Student: What is the target, and where does the antibody sit?

Tutor: It is the sulfur carrier subunit of molybdopterin synthase from Thermoprotei. The antibody Fv covers a face of strands and adjoining loops, with hydrophobic side chains bordered by charged ones.

Student: Here is the target sequence: MKITILFFATLRDKFGKEKTVKLNRNSTRLIEVISKVDGLKEEIVEGGSIKKMYKILVNGINVEFLDKLDTLVRDGDEICIFPPAGGG

And the starting design: VH: QVQLVQSGAEVKKPGASVKVSCRASGYSITDYAMSWVRQAPGQGLEWMGWILAEAGATDYSQKLQGRVTMTTDTSTNTVYMELRTLQSDDTAVYYCARDDRFGDGRDPDYGMDVWGQGTTVTVSS VL: DVVMTQSPLSLPVTLGQPASISCRSSQSLGERRARRARNWFQQGPGQSPRRLIYKASNRASGVPDRFSGSGSGTDFTLKISRVEAEDVGVYYCMQSSISTSTFGGGTKVEIK

Predicted complex (target, then binder):
Amino acid sequence: MKITILFFATLRDKFGKEKTVKLNRNSTRLIEVISKVDGLKEEIVEGGSIKKMYKILVNGINVEFLDKLDTLVRDGDEICIFPPAGGG
Amino acid sequence: QVQLVQSGAEVKKPGASVKVSCRASGYSITDYAMSWVRQAPGQGLEWMGWILAEAGATDYSQKLQGRVTMTTDTSTNTVYMELRTLQSDDTAVYYCARDDRFGDGRDPDYGMDVWGQGTTVTVSS
Amino acid sequence: DVVMTQSPLSLPVTLGQPASISCRSSQSLGERRARRARNWFQQGPGQSPRRLIYKASNRASGVPDRFSGSGSGTDFTLKISRVEAEDVGVYYCMQSSISTSTFGGGTKVEIK
Repeated sequence: MKITILFFATLRDKFGKEKTVKLNRNSTRLIEVISKVDGLKEEIVEGGSIKKMYKILVNGINVEFLDKLDTLVRDGDEICIFPPAGGG
Repeated sequence: QVQLVQSGAEVKKPGASVKVSCRASGYSITDYAMSWVRQAPGQGLEWMGWILAEAGATDYSQKLQGRVTMTTDTSTNTVYMELRTLQSDDTAVYYCARDDRFGDGRDPDYGMDVWGQGTTVTVSS
Repeated sequence: DVVMTQSPLSLPVTLGQPASISCRSSQSLGERRARRARNWFQQGPGQSPRRLIYKASNRASGVPDRFSGSGSGTDFTLKISRVEAEDVGVYYCMQSSISTSTFGGGTKVEIK
């Protein structure tokens, strides 16, 4: 499967505008996709949870309304990651 | 009732810039993205990009990348689109449209449900 | 980039007769995403566009039930079961990803 991760604001300086993750599976958990991008897990995850004030969307839906890092993702899904807004 | 009201018509010379405003009422611009779409005379709709005020995030069409900048002013509930280095083929009606691309807890429909009245920009020497 | 091919470009119809407009995407999004990402718009003469169909087949608020959307794979269709005088204008399909949106070239519907 092929998953696209889109980065916004200051995350673009570290990771660029997007990264593509390819996995030989039909579906996986969001945390597995995050773990495939060098430095990303350290940037947005702490203690097994999404760091405070970071926002992660799967196909436009905030994962706080889904299964958080355990959210299932599938081929062609788009993940958006936003850092904390303006010193928030 | 949700409404988008745009700034008035503009006449510009090649090489100039234009900044079009889009004032929203009936909702907060922090709750939705805003897309900009233009239409040259007798032509179809061309998507230009979107801005999400909540996150300060943008994406622009590849064609316009480097020439377009979108910004917001949440205190006036207004979105701006600036197009630089204007040429004659930038003559068009420019629309803002409320964009349901980021639903947060709401399932987004990836559509543009409310449109502004349009702003005519004419670029002529 | 995604290319949206819309046909026909011009569609003269008789009042009360059906009309059908086709759209083809150059890029498949997979069936689940394709359903969510497809929209139809109508633009009357001198007017701003308005949304007719979202999520492939849902009518927007205030849109008469004579309008319907359908499709699968890369192909999707807008149908008007019985054309009325107020239906004249240009119709656009659109397909979106999170990062971009792409309109079809438009179909001009006229009463003959």

Tutor: Numbering runs sequentially along each chain. Antibody residues are marked heavy or light, and unmarked residues are the target's. All structures and binding verdicts here come from computation, not experiment.

Student: Take heavy W50→L with heavy G103→E. The tryptophan rests on F8, and the glycine makes a backbone hydrogen bond with G60.

Tutor: The pair is predicted to weaken binding greatly, and no reliable pose emerges. Losing the ring or crowding the backbone pairing could be responsible, but the two cannot be separated.

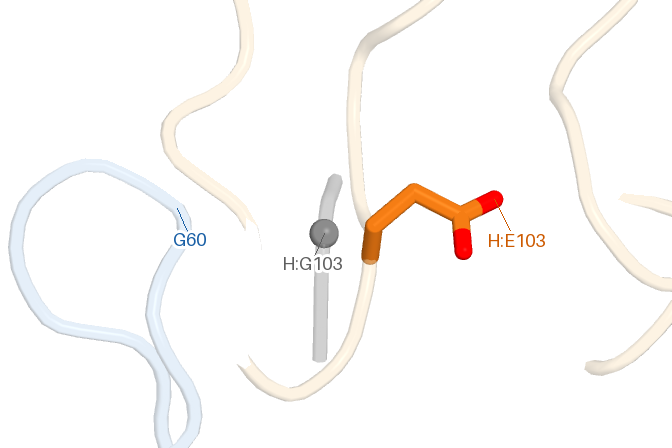
Heavy G103→E near G60, with the old residue in gray, the new in orange and the target in blue. Only one of the repeated predictions is pictured each time, with dashes for its possible hydrogen bonds; some don't hold up in repeat predictions, and the text doesn't count them.

Student: What about heavy P108→K? That CDR-H3 proline lies against G60 and I61.

Tutor: Predicted binding weakens. Lysine only grazes G60, and heavy D104 loses its salt bridge to K55 and backbone bond to N62. Proline's rigid ring probably helps position its loop neighbors.

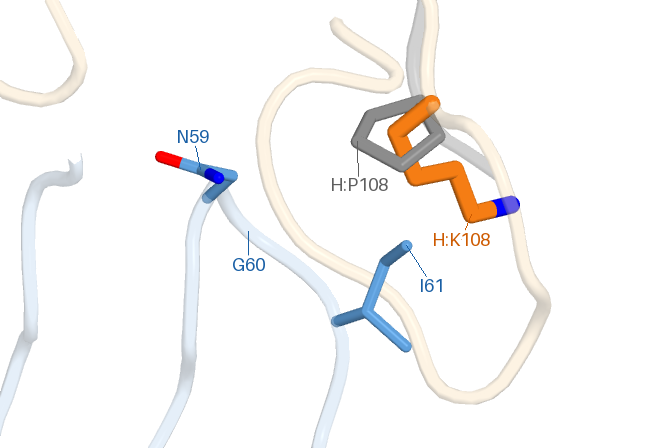
Heavy P108→K beside N59, G60 and I61.

Student: Suppose heavy P108→T comes with heavy E54→D, shortening an acid that pairs with K55.

Tutor: Together they are predicted to weaken binding severely. No trustworthy pose remains to explain it, and this variant alone cannot assign blame. The starting design stays ahead.

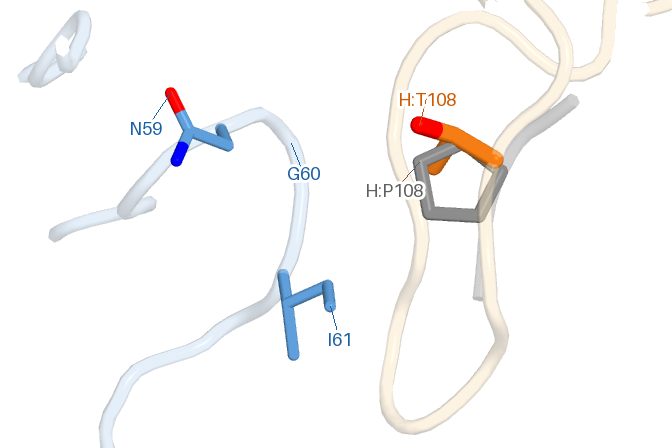
Heavy P108→T with N59, G60 and I61.

Student: And heavy L52→W, where the CDR-H2 leucine touches F82?

Tutor: That is predicted to strengthen binding, and it becomes the current lead. Tryptophan reaches both L57 and F82, and heavy E54 now packs against K55, although heavy A57 leaves F8. The broad ring likely covers more of the hydrophobic patch.

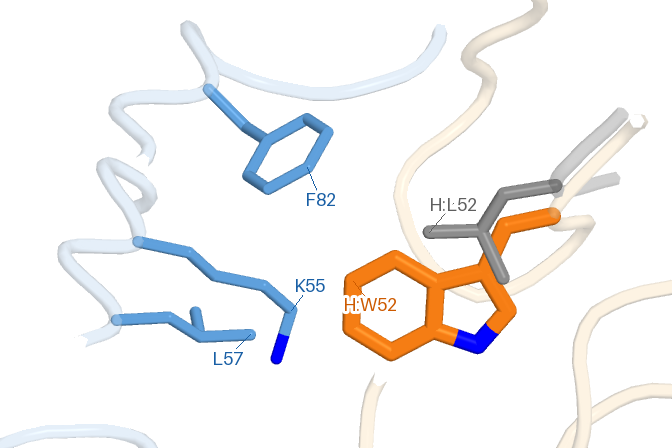
Heavy L52→W among K55, L57 and F82.

Student: On that lead, how does heavy G105→N fare? The glycine just brushes F65.

Tutor: Weaker binding is predicted. Asparagine gets no better hold on F65. Light R33 gains a hydrogen bond to the G76 backbone, but heavy D104 loses its links to K55 and N62. Glycine may permit a loop shape that aims this aspartate.

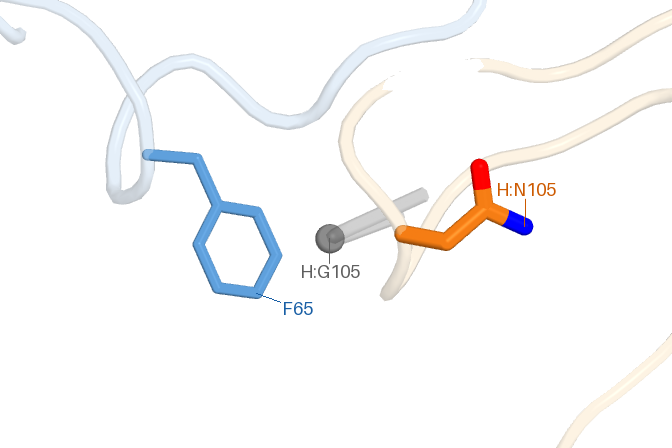
Heavy G105→N next to F65.

Student: What about heavy E54→D alone? The glutamate now has both packing and a salt bridge with K55.

Tutor: Predicted binding is essentially unchanged, so the lead keeps glutamate. Aspartate preserves the bridge, while the packing and a light I98 backbone bond to E78 disappear. Charge seems to matter more than length. That casts suspicion on heavy P108→T in the earlier pair, though the background differed.

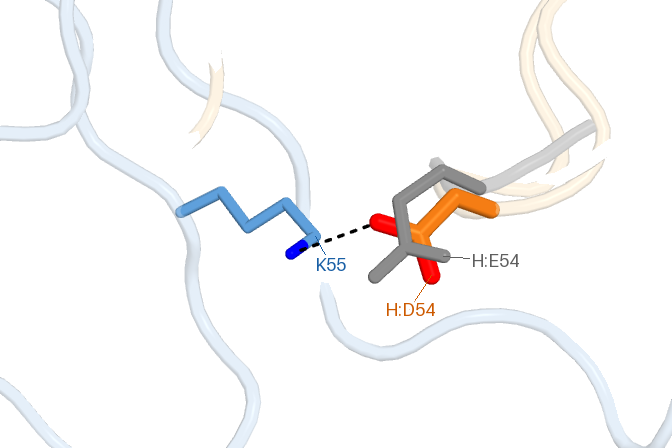
Heavy E54→D facing K55.

Student: Consider heavy W52→R, replacing the ring over L57 and F82.

Tutor: It is predicted to weaken binding sharply. Arginine gives up both contacts and puts positive charge near K55. Heavy A57 regains F8, but heavy A55 leaves F82, and hydrogen bonds to N59 and E78 vanish. Repulsion and lost hydrophobic cover probably both contribute.

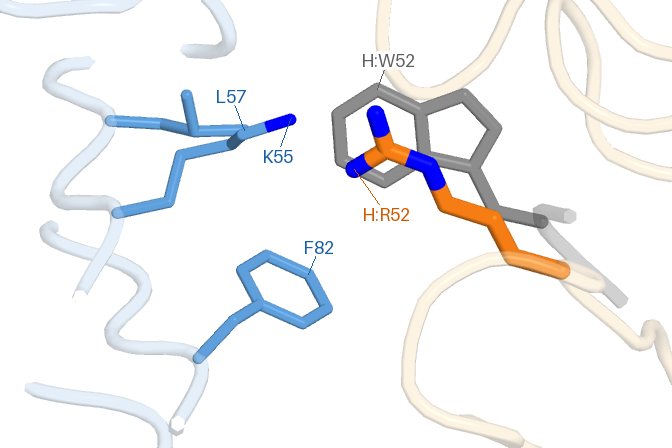
Heavy W52→R near K55, L57 and F82.

Student: How about heavy F102→Y with heavy Y110→F? The phenylalanine packs against L57 and F82, and the tyrosine hydrogen-bonds to the N59 backbone.

Tutor: A large loss of binding is predicted. Heavy Y102 keeps L57 but loses F82, and heavy F110, lacking a hydroxyl, only skims N59 and G60. Light R33 picks up a bond to G76, evidently too little to compensate. Either change could be the costly one.

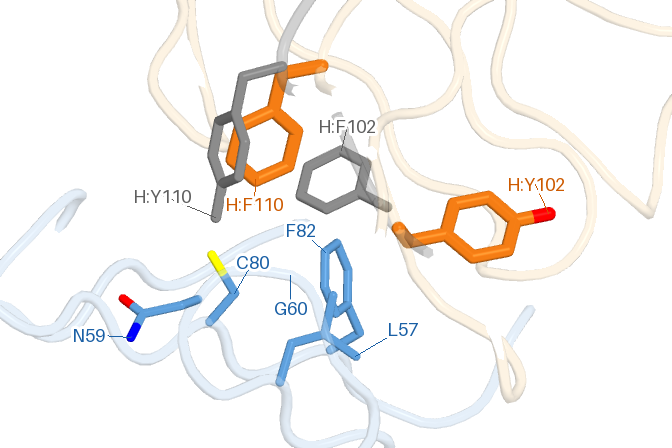
Heavy F102→Y and heavy Y110→F with L57, N59, G60, C80 and F82.

Student: In CDR-L1, light R36 packs and hydrogen-bonds with N59 and forms a salt bridge with E78. What does light R36→K do?

Tutor: It leaves predicted binding about level, and the lead keeps arginine. Yet lysine makes no stable target contact, and light I98 loses its packing on N59. The contacts do not explain this tolerance.

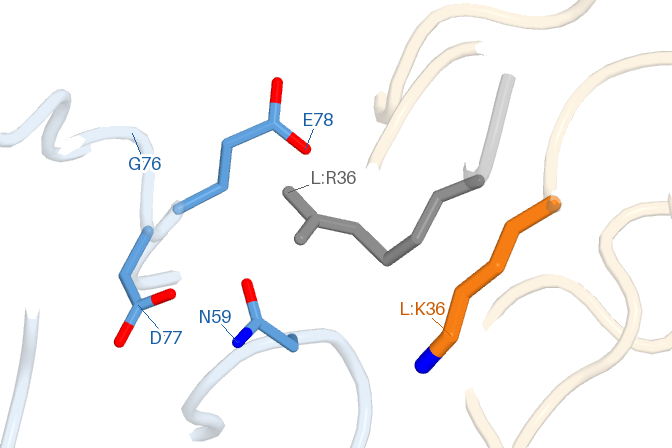
Light R36→K near N59, G76, D77 and E78.

Student: Take heavy D59→V with heavy R106→W. The aspartate pairs with R12, while the arginine hardly reaches G60 and I61.

Tutor: This combination is predicted to weaken binding substantially. Valine trades the salt bridge for contact with F8, and tryptophan merely grazes I61. The missing charge pair is a plausible cause, but neither change is isolated.

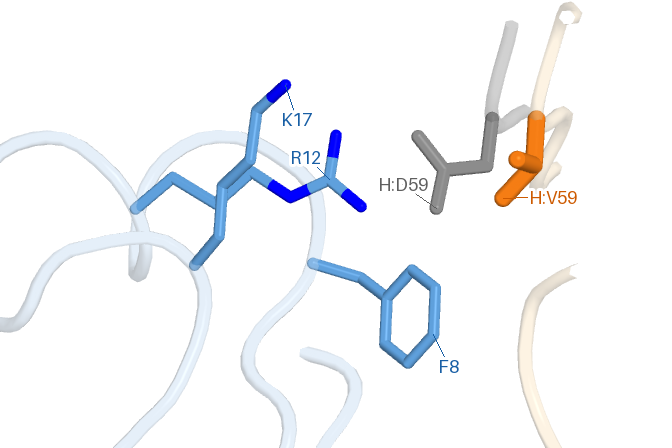
Heavy D59→V with F8, R12 and K17.

Student: And heavy F102→P, at the ring touching L57 and F82?

Tutor: Predicted binding falls steeply. Proline retains only F82. Heavy A57 recovers F8, but heavy W52 loses L57, heavy G103 its bond to G60, and heavy D104 a bond to N62. Proline probably underfills the space and distorts the neighboring backbone.

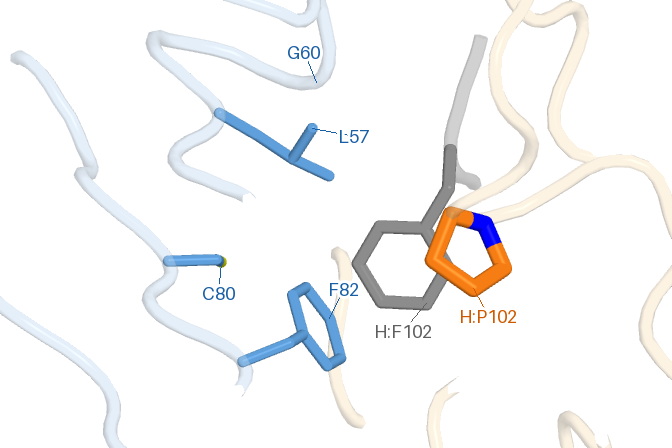
Heavy F102→P among L57, G60, C80 and F82.

Student: What of light S97→V with light I98→L, in CDR-L3? The serine scarcely meets E78. The isoleucine contacts L6, N59, E78 and C80, and its backbone bonds to E78.

Tutor: The two are predicted to strengthen binding, and both enter the current lead. Valine still barely reaches E78. Leucine keeps its packing on N59, E78 and C80 without L6 or the hydrogen bond, and light R32 gains contact with R74. The contacts offer no clear explanation, and neither change earns sole credit.

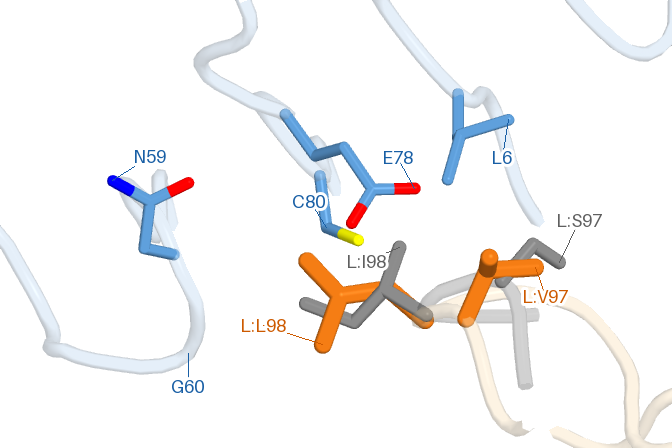
Light S97→V and light I98→L beside L6, N59, G60, E78 and C80.

Student: What happens with heavy G103→S, at the glycine whose backbone pairs with G60?

Tutor: Stronger binding is predicted, making this the current lead. Serine's backbone bonds to both G60 and N62, while heavy D104 gives up its backbone bonds to those residues and settles against F65. A small side chain may favor this shifted pairing. Glycine is therefore not required, though the earlier glutamate remains untested alone.

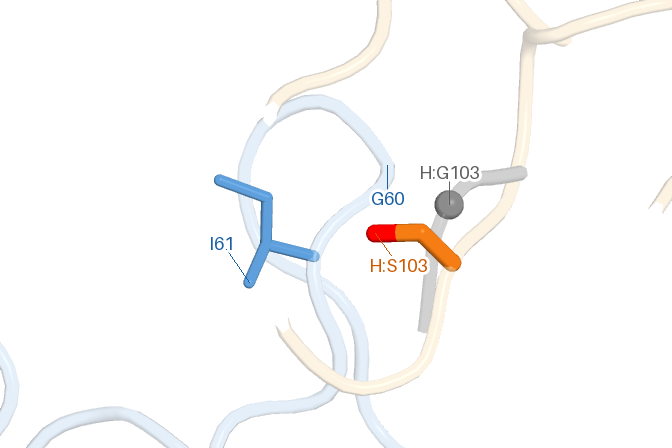
Heavy G103→S alongside G60 and I61.

Student: Suppose heavy F102→W enlarges the ring against L57 and F82.

Tutor: That is predicted to weaken binding greatly. Tryptophan keeps both contacts and adds F8, G60 and C80, while light S99 loses L6. Touching more need not mean fitting better, and the ring may be too bulky. With proline and the paired tyrosine also faring badly, this spot seems closely matched to phenylalanine.

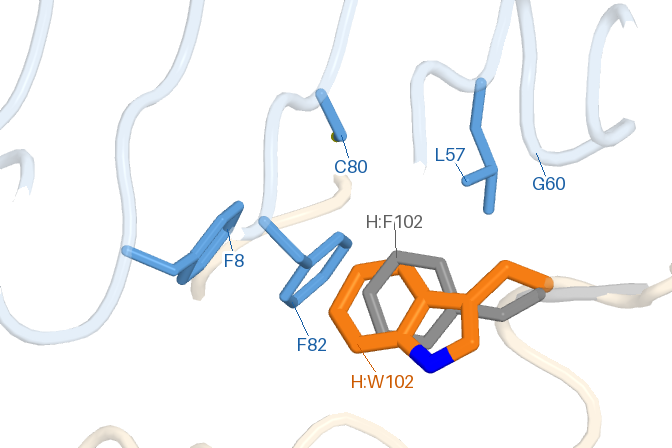
Heavy F102→W with F8, L57, G60, C80 and F82.

Student: And heavy R106→E? The arginine only brushes I61.

Tutor: The charge reversal is predicted to weaken binding. Glutamate also just brushes I61, and light L98 gains contact with G60, so direct contacts do not account for it. Altered electrostatics within the acid-rich CDR-H3 is one possibility.

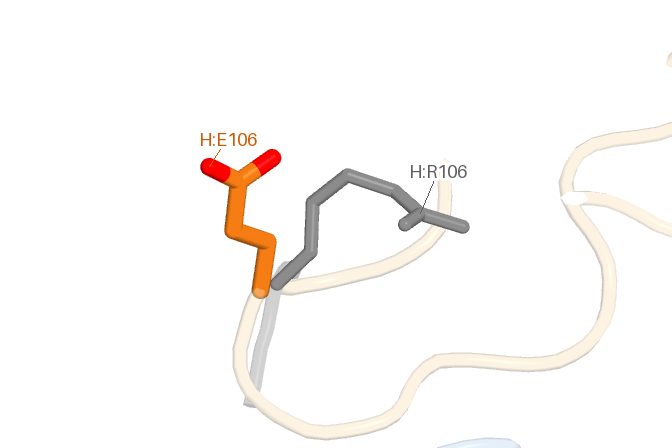
Heavy R106→E, with no target residue close enough to be drawn.

Student: Which design is best overall?

Tutor: The one carrying heavy L52→W, heavy G103→S, light S97→V and light I98→L. It is predicted to bind far more strongly than the start, with a confidently modelled interface.

Its sequence is: VH: QVQLVQSGAEVKKPGASVKVSCRASGYSITDYAMSWVRQAPGQGLEWMGWIWAEAGATDYSQKLQGRVTMTTDTSTNTVYMELRTLQSDDTAVYYCARDDRFSDGRDPDYGMDVWGQGTTVTVSS VL: DVVMTQSPLSLPVTLGQPASISCRSSQSLGERRARRARNWFQQGPGQSPRRLIYKASNRASGVPDRFSGSGSGTDFTLKISRVEAEDVGVYYCMQSVLSTSTFGGGTKVEIK

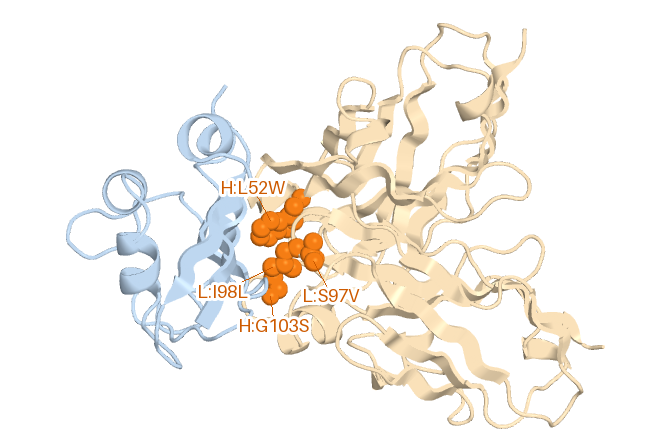
The final complex, with the target in pale blue, the antibody in pale orange and side chains that differ from the start as orange spheres.

Student: So what does this target want?

Tutor: The predictions favor aromatic cover over F8, L57 and F82, with tryptophan at heavy 52 and phenylalanine at heavy 102, alongside the retained heavy W50. Acids meet the bordering positive charges: heavy E54 and heavy D104 at K55, and heavy D59 at R12. Either acid serves at heavy 54.

Along the target loop from N59 to N62, they favor backbone pairing through serine at heavy 103, supported by glycine at heavy 105 and proline at heavy 108, while heavy Y110 bonds to N59. Light L98, favored together with light V97, covers N59, E78 and C80. Light R32, R33 and R36 face acidic D77 and E78, though light 36 tolerates lysine.

They disfavor positive charge at heavy 52, resizing heavy 102, an acid at heavy 106, and CDR-H3 changes that pull heavy D104 away from K55.